The target is a STAS domain-containing protein from Flammeovirga.

Target sequence: MEYSFFIYDGIINVKLKGDFLGLPKEKILIRDAKAFTRSGNTDFVIDASEVNHMNSGGLSMLVRLYTDISTHNGRMLLITPPEQLAKLLRITKLDKVFQTSGRRGEAMQKLRLSRA

Starting nanobody, numbered sequentially along the chain: EVQLVESGGGLVQPGGSLTLSCAASGFTFSDSSMAWYRQAPGKKRELVAGILDDGSADYMDSVKGRFTISRDNAKNSVYLQMNSLRAEDTAVYYCATYRRDIDRDGGKVDFEILWGQGTLVTVSS

This is the structural model for those sequences.
Amino acid sequence: MEYSFFIYDGIINVKLKGDFLGLPKEKILIRDAKAFTRSGNTDFVIDASEVNHMNSGGLSMLVRLYTDISTHNGRMLLITPPEQLAKLLRITKLDKVFQTSGRRGEAMQKLRLSRA
Amino acid sequence: EVQLVESGGGLVQPGGSLTLSCAASGFTFSDSSMAWYRQAPGKKRELVAGILDDGSADYMDSVKGRFTISRDNAKNSVYLQMNSLRAEDTAVYYCATYRRDIDRDGGKVDFEILWGQGTLVTVSS
């Protein structure tokens, strides 16, 4: 699995790629995200478009990320989940916990509007 | 204790049919989503179909139109009807449910997938 961060318009963009299986590198992702929230950057867009597979460990990583962001009064939007992940989020009702969007532009606009 | 017990697996010819059953206990079945996963040799465990507490179902595209998930809340059971079976459907099939715990401080959701032992389906001529 791979991940990267970039900041655009004060929003942390996270790109996820590959298999998310609950492995130690996913804990490093959470640690890195916490550094942003401690620095006052609390709104995140999670791009899941290149996720191949996500098991219960990967889903738990997303839940922990959401929880950490929420405790800092931030928001997490998940964009472009592939078919398997999108259906899994619906079945587990995690789609009601994570806000989802089909496009980065829509997600960025939602985060900007709620700042007003 | 949550228990999920699958049954109904076996050997079947291509084009054939099987019905898998899963008996559930140790939780409020009628309030829970249920799912079937499968794991083929050398592959990751993958979602096949899911059914929400209200009975609405969703399927992976690879099985849509061939497989039907259903539930019987009176029997605490979930079923997978598999029709038009293909060699690529050969796998161990797992019944699953999901547990979410809310942090007492609010805003925290912990998540876990709970599995049965699995039942083997072999599609072979």
């Amino acid at each position: 699995m791979e991940y990267s961060f970039f900041i655009y318009d004060g929003i942390i963009n996270v790109k996820l790629k590959g298999d998310f299986l609950g492995l130690p590198k996913e804990k490093i992702l959470i640690r890195d995200a916490k550094a942003f929230t401690r620095s006052g950057n609390t709104d995140f867009v999670i791009d899941a478009s290149e996720v191949n597979h996500m098991n219960s460990g990967g889903l738990s990583m997303l839940v922990r990320l959401y929880t950490d962001i929420s405790t800092h009064n931030g928001r997490m939007l998940l964009i472009t989940p592939p078919e398997q992940l999108a259906k899994l989020l619906r079945i587990t009702k995690l789609d009601k916990v994570f806000q989802t969007s089909g496009r980065r532009g829509e997600a960025m606009q939602k985060l900007r509007l709620s700042r007003a | 204790e949550v228990q999920l017990v699958e049954s109904g697996g076996g050997l079947v010819q291509p084009g054939g049919s099987l019905t898998l059953s899963c008996a559930a206990s140790g939780f409020t079945f009628s309030d829970s989503s249920m799912a079937w996963y499968r794991q083929a040799p050398g592959k990751k465990r993958e979602l096949v179909a899911g059914i929400l507490d209200d009975g609405s179902a969703d399927y992976m595209d690879s099985v849509k139109g061939r497989f039907t998930i259903s539930r019987d809340n009176a029997k605490n059971s979930v079923y997978l009807q598999m029709n038009s079976l293909r060699a690529e459907d050969t796998a161990v099939y797992y019944c699953a449910t999901y547990r979410r715990d809310i942090d007492r401080d609010g805003g925290k959701v912990d998540f876990e997938i709970l599995w049965g032992q699995g039942t083997l389906v072999t599609v072979s001529s």

All structures and binding changes here are computed rather than measured, and reflect how a structure prediction model rates each variant's interface.

Candidate 1 pairs D58Y in CDR2 with F111M in CDR3 and is predicted to bind far more weakly than the start. In the starting binder, D58 forms a salt bridge with target R90, and F111 rests against target L59, V63, T92 and L94. The variant cannot be placed reliably. Losing the charge, the aromatic ring or both could be responsible, and the start remains the running best.

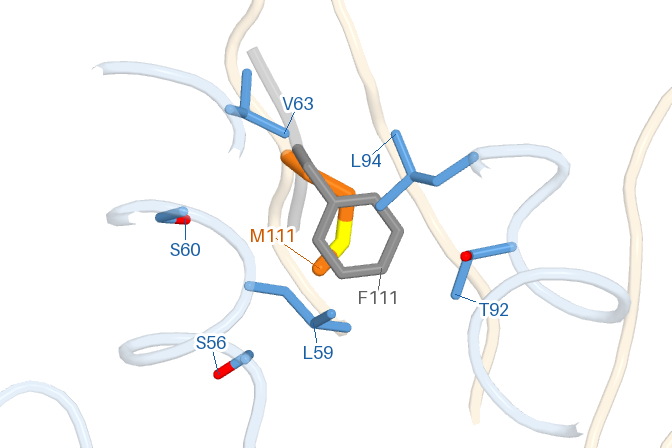
F111M beside target L59, V63, T92 and L94, with the old side chain in gray, the new one in orange and target residues in blue. These views use one predicted model apiece and draw its polar contacts as dashes; the text goes by what most predictions agree on, which may be fewer bonds.

Candidate 2, with D58E and the CDR3 mutation V109L, is predicted to bind more tightly. The longer acid keeps the salt bridge to target R90 and shifts its packing from K87 to R90 and I91. Binder L109 still meets target V63 but lacks valine's contacts with V97 and T67. Neither mutation can be credited alone, and both enter the running best.

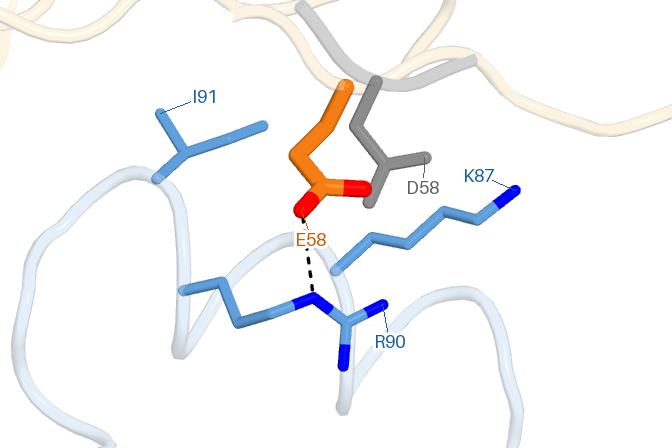
D58E with target K87, R90 and I91.

Candidate 3 carries E58M, which is predicted to impair binding severely. Methionine has roughly the reach of glutamate but no charge to pair with target R90, and no dependable pose emerges. This suggests that the position needs an acid.

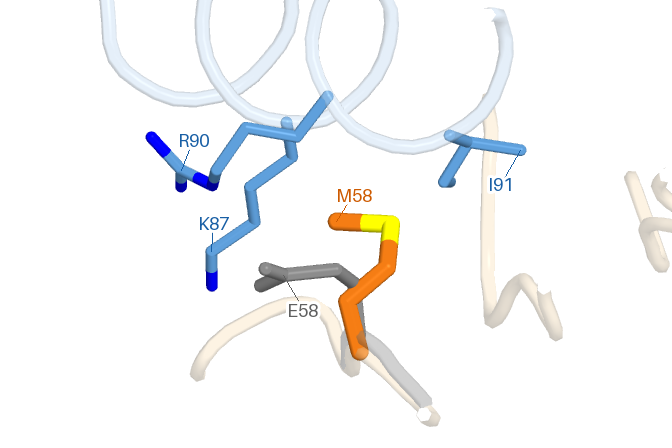
E58M laid onto the earlier design's pose, near target K87, R90 and I91.

Candidate 4 introduces G50Y in CDR2, and predicted binding is much weaker. The glycine only grazes target I91, and the variant has no reliable placement. There is probably too little room here for an aromatic ring.

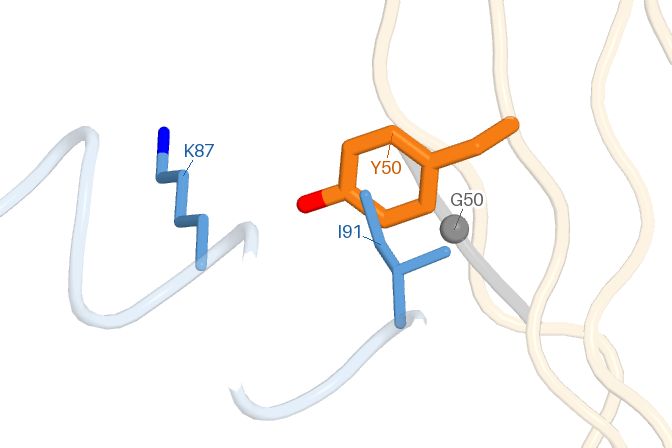
G50Y next to target K87 and I91.

Candidate 5 combines L52F in CDR2 with I113Y in CDR3 and is predicted to bind more weakly. In the running best, L52 lies against target I91 and K93, and I113 against target S56. The variant docks differently, with F52 on target F6, Y8, N13 and R104 and Y113 just brushing target I7. One or both rings may fit the original site poorly.

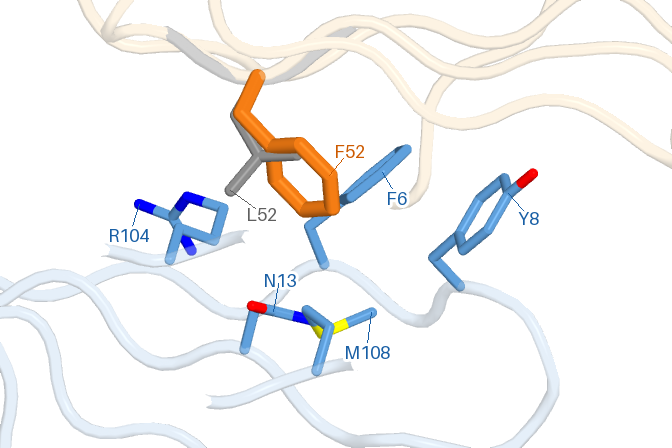
L52F near target F6, Y8, N13 and R104, with the old binder laid onto the new pose.

In candidate 6, S33T in CDR1 and R100G in CDR3 are together predicted to impair binding. Like serine, T33 touches target I91 and hydrogen-bonds to its backbone. Glycine gives up arginine's hydrogen bond to the target T92 backbone, and binder Y98 leaves target L88. Removing the long side chain may loosen the loop, although a cost from threonine cannot be excluded.

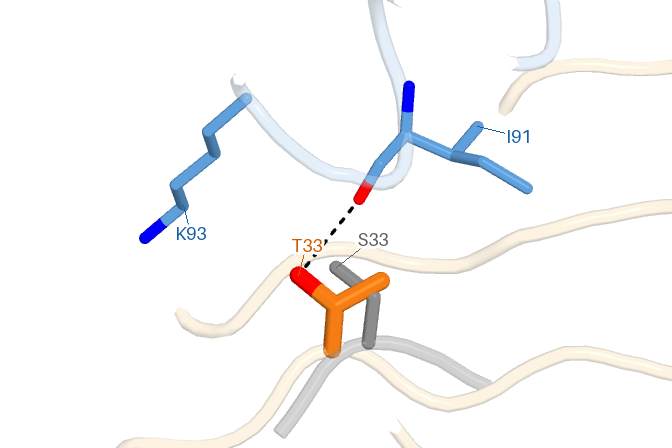
S33T with target I91 and K93.

Candidate 7, L109T, leaves predicted binding about the same. The smaller, more polar residue contacts target T67 instead of V63, while binder F111 picks up V63. That handover may offset the loss of leucine, which stays in the running best.

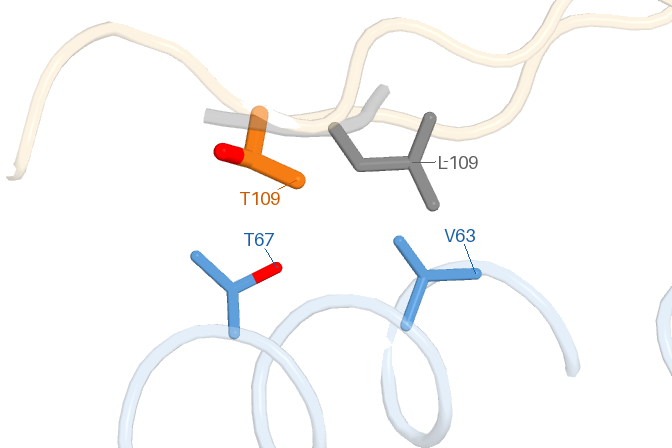
L109T with target V63 and T67.

Candidate 8 brings Y59D in CDR2 and K108D in CDR3, with little change in predicted binding. Binder residue 59 hydrogen-bonds to target K87 through its backbone, so the bond can survive a new side chain. Residue 108 trades a glancing contact with target T67 for equally faint ones with K34 and R64. Neither mutation is kept.

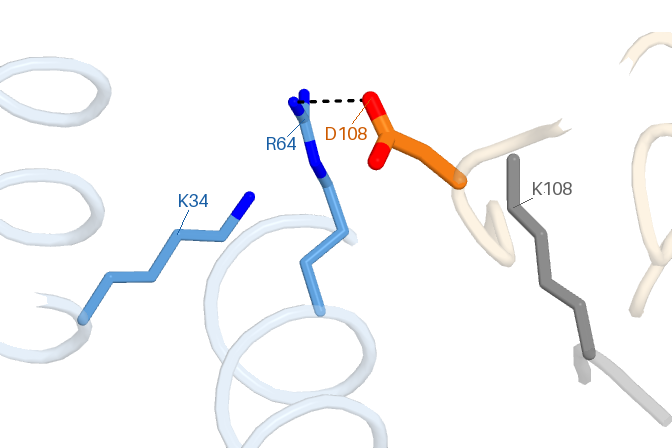
K108D near target K34 and R64, with the old binder laid onto the new pose.

Candidate 9, with R100F and F111L, is predicted to bind about as tightly as the running best. F100 replaces the hydrogen bond to target T92 with packing against L94. The smaller L111 retains target L59 and a backbone hydrogen bond to S60 but loses T92 and L94. The new ring may compensate for the one removed, and the pair is not carried forward.

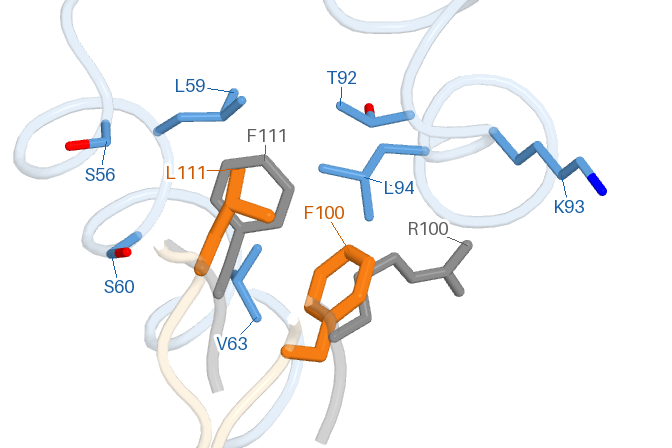
F111L and R100F among target L59, S60, T92 and L94.

Candidate 10 makes E58Y alone and is predicted to bind more weakly. Tyrosine lies against target K87, R90 and I91 but cannot form the salt bridge with R90. Together with the methionine result, this implies that packing is no substitute for negative charge here.

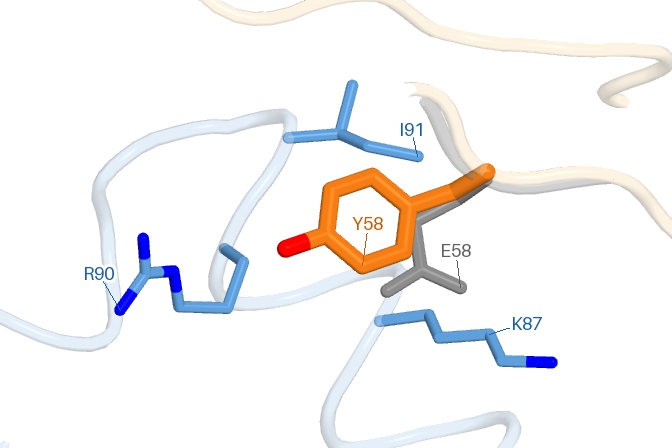
E58Y by target K87, R90 and I91, with the old binder laid onto the new pose.

In candidate 11, the CDR3 mutation I102L is predicted to improve binding. Isoleucine has no consistent partner, whereas leucine reaches target Y66, and binder R100 gains contact with target L94 amid other shifts. Branching farther from the backbone plausibly lets the side chain settle against the aromatic ring. I102L joins the running best.

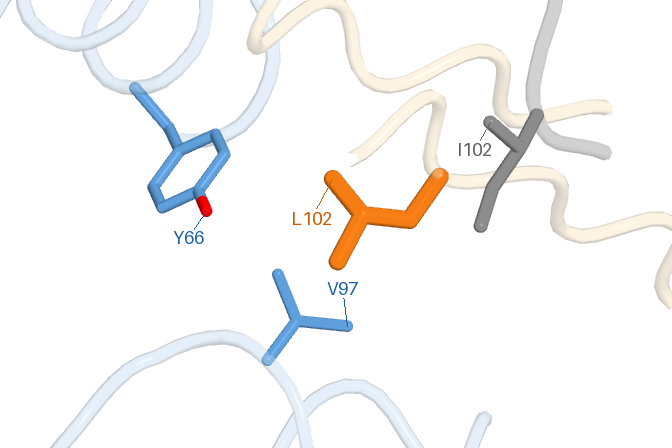
I102L near target Y66 and V97, with the old binder laid onto the new pose.

Candidate 12 adds G106T and K108R, both in CDR3, and is predicted to bind more tightly. T106 skims target S70 and T71, where glycine skims only T71, and R108 leans on target T67 as lysine does. These small differences do not explain the gain. Both mutations pass into the running best.

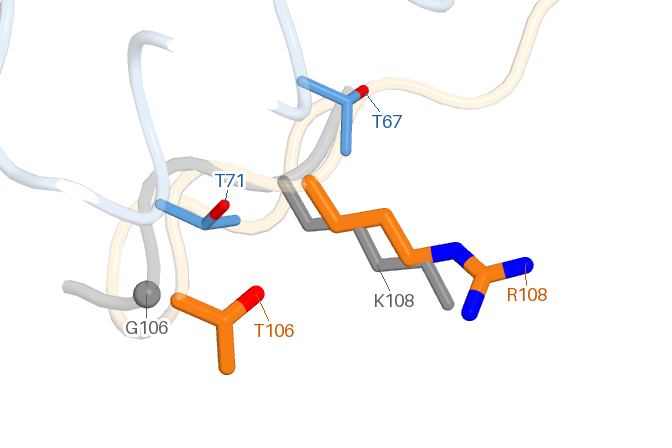
K108R and G106T with target T67 and T71.

Candidate 13 joins S33T to R100F, and predicted binding weakens. T33 again preserves the contacts with target I91. In the running best, R100 now lies along target K93 and L94 and hydrogen-bonds to the K93 backbone. Phenylalanine touches target K93 and V97 but cannot make that bond, and binder L109 loses target V97 and F98. These losses may account for the decline, but threonine is also present in candidate 6 and could contribute to both results.

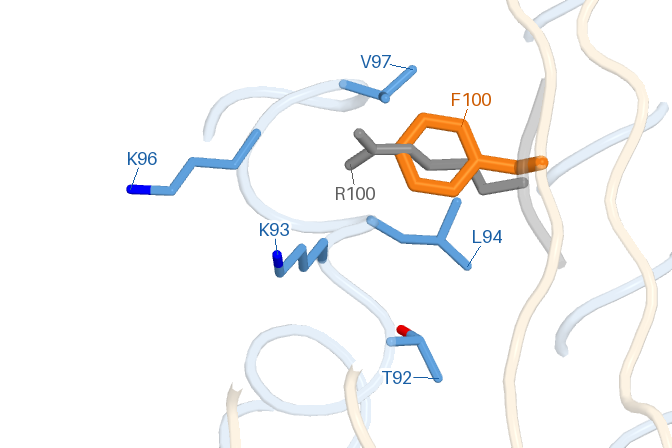
R100F among target K93, L94 and V97.

Candidate 14 carries I113N and is predicted to bind more weakly. Asparagine still touches target S56, while binder L52 loses target I91. The local contacts offer little explanation, though a branched hydrophobic residue may support this end of CDR3 better.

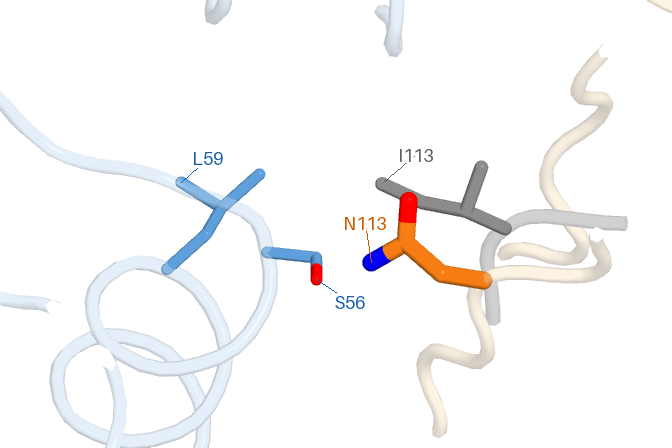
I113N beside target S56 and L59.

For candidate 15, S33N, predicted binding is essentially unchanged. Asparagine hydrogen-bonds to the target backbone at R90 as well as I91, and its packing moves from I91 to K93. The added bond brings no evident net benefit, so serine stays.

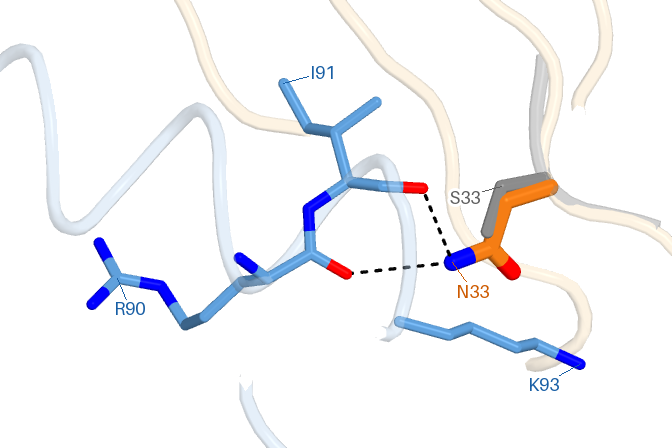
S33N with target R90, I91 and K93.

In candidate 16, R100D and L102F are predicted to impair binding greatly. F102 keeps the contact with target Y66, but D100 loses arginine's hold on target K93 and L94, and binder L109 again parts from target V97 and F98. The short acid cannot donate a hydrogen bond to a backbone carbonyl and is the likelier cause, although it is not tested alone.

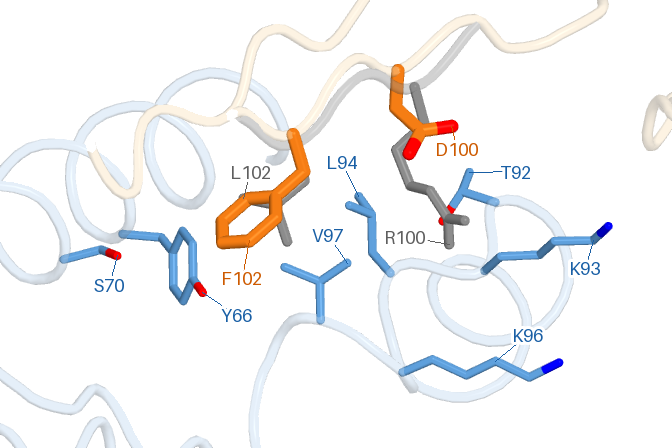
R100D and L102F with target Y66, K93, L94 and V97.

Candidate 17 alters CDR1 with M34P and A35V and is predicted to bind far more weakly. Both original residues only brush target I91. Valine now sits against it, proline has no lasting target contact, and binder Y98 loses I91. Proline may distort the strand, or valine may crowd Y98 away.

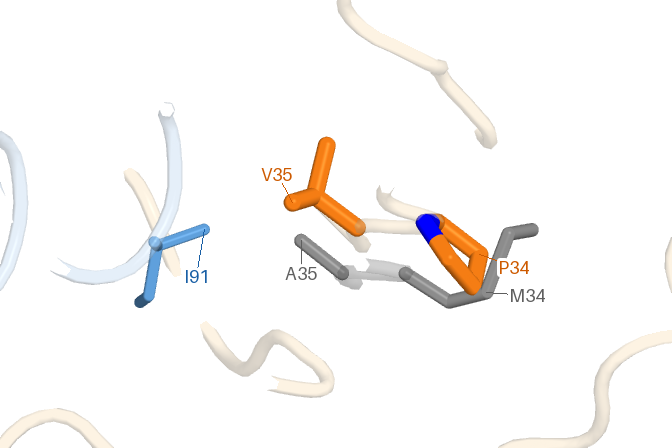
A35V and M34P beside target I91.

Candidate 18 combines the reversion L102I with F111I, a pair predicted to impair binding. I102 loses target Y66, consistent with candidate 11. I111 keeps target L59, T92 and L94 and gains a backbone hydrogen bond to S60, but no longer reaches V63. Binder R100 also loses its bond to target K93. The reversion could explain the decline by itself, so the effect of F111I remains uncertain.

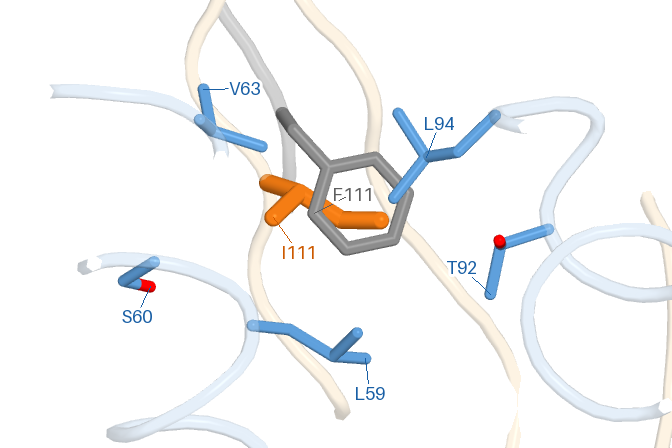
F111I among target L59, S60, V63, T92 and L94.

The overall best is candidate 12, carrying D58E, I102L, G106T, K108R and V109L. It is predicted to bind far more tightly than the start, with moderate confidence in the modelled interface.

Its sequence: EVQLVESGGGLVQPGGSLTLSCAASGFTFSDSSMAWYRQAPGKKRELVAGILDDGSAEYMDSVKGRFTISRDNAKNSVYLQMNSLRAEDTAVYYCATYRRDLDRDTGRLDFEILWGQGTLVTVSS

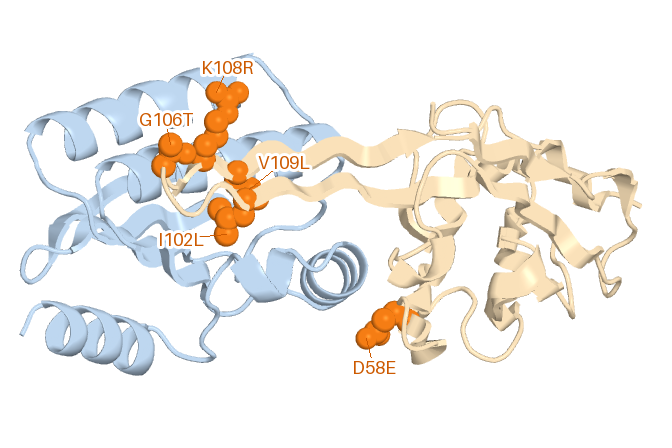
The whole final complex, with the target in pale blue, the binder in pale orange and side chains that differ from the start as orange spheres.

The predictions favor a binder that meets the target's basic residues with acids. The clearest case is binder position 58, where glutamate pairs with target R90 and both uncharged replacements fare worse. Binder D53 and D61, which are never varied, pair with target K93 and K87. Nearby, target I91 is surrounded by binder S33, L47, L52 and Y98, and either serine or asparagine at 33 can hydrogen-bond to its backbone.

In CDR3, the predictions favor hydrophobic coverage: L102 on target Y66, L109 on target V63, Y66, V97 and F98, and F111 on target L59, V63, T92 and L94. There is some latitude, since threonine is tolerated at 109, and leucine at 111 when paired with F100. Isoleucine suits 113, and arginine at 100 supplies both packing and a hydrogen bond to the target backbone. T106 and R108 help as a pair, for unclear reasons.

The predictions argue against removing the charge at binder position 58, placing a large ring at 50 or putting asparagine at 113. On the less direct evidence of paired mutations, they also disfavor glycine or aspartate at 100, aromatic rings at 52 and 113, and proline at 34 with valine at 35.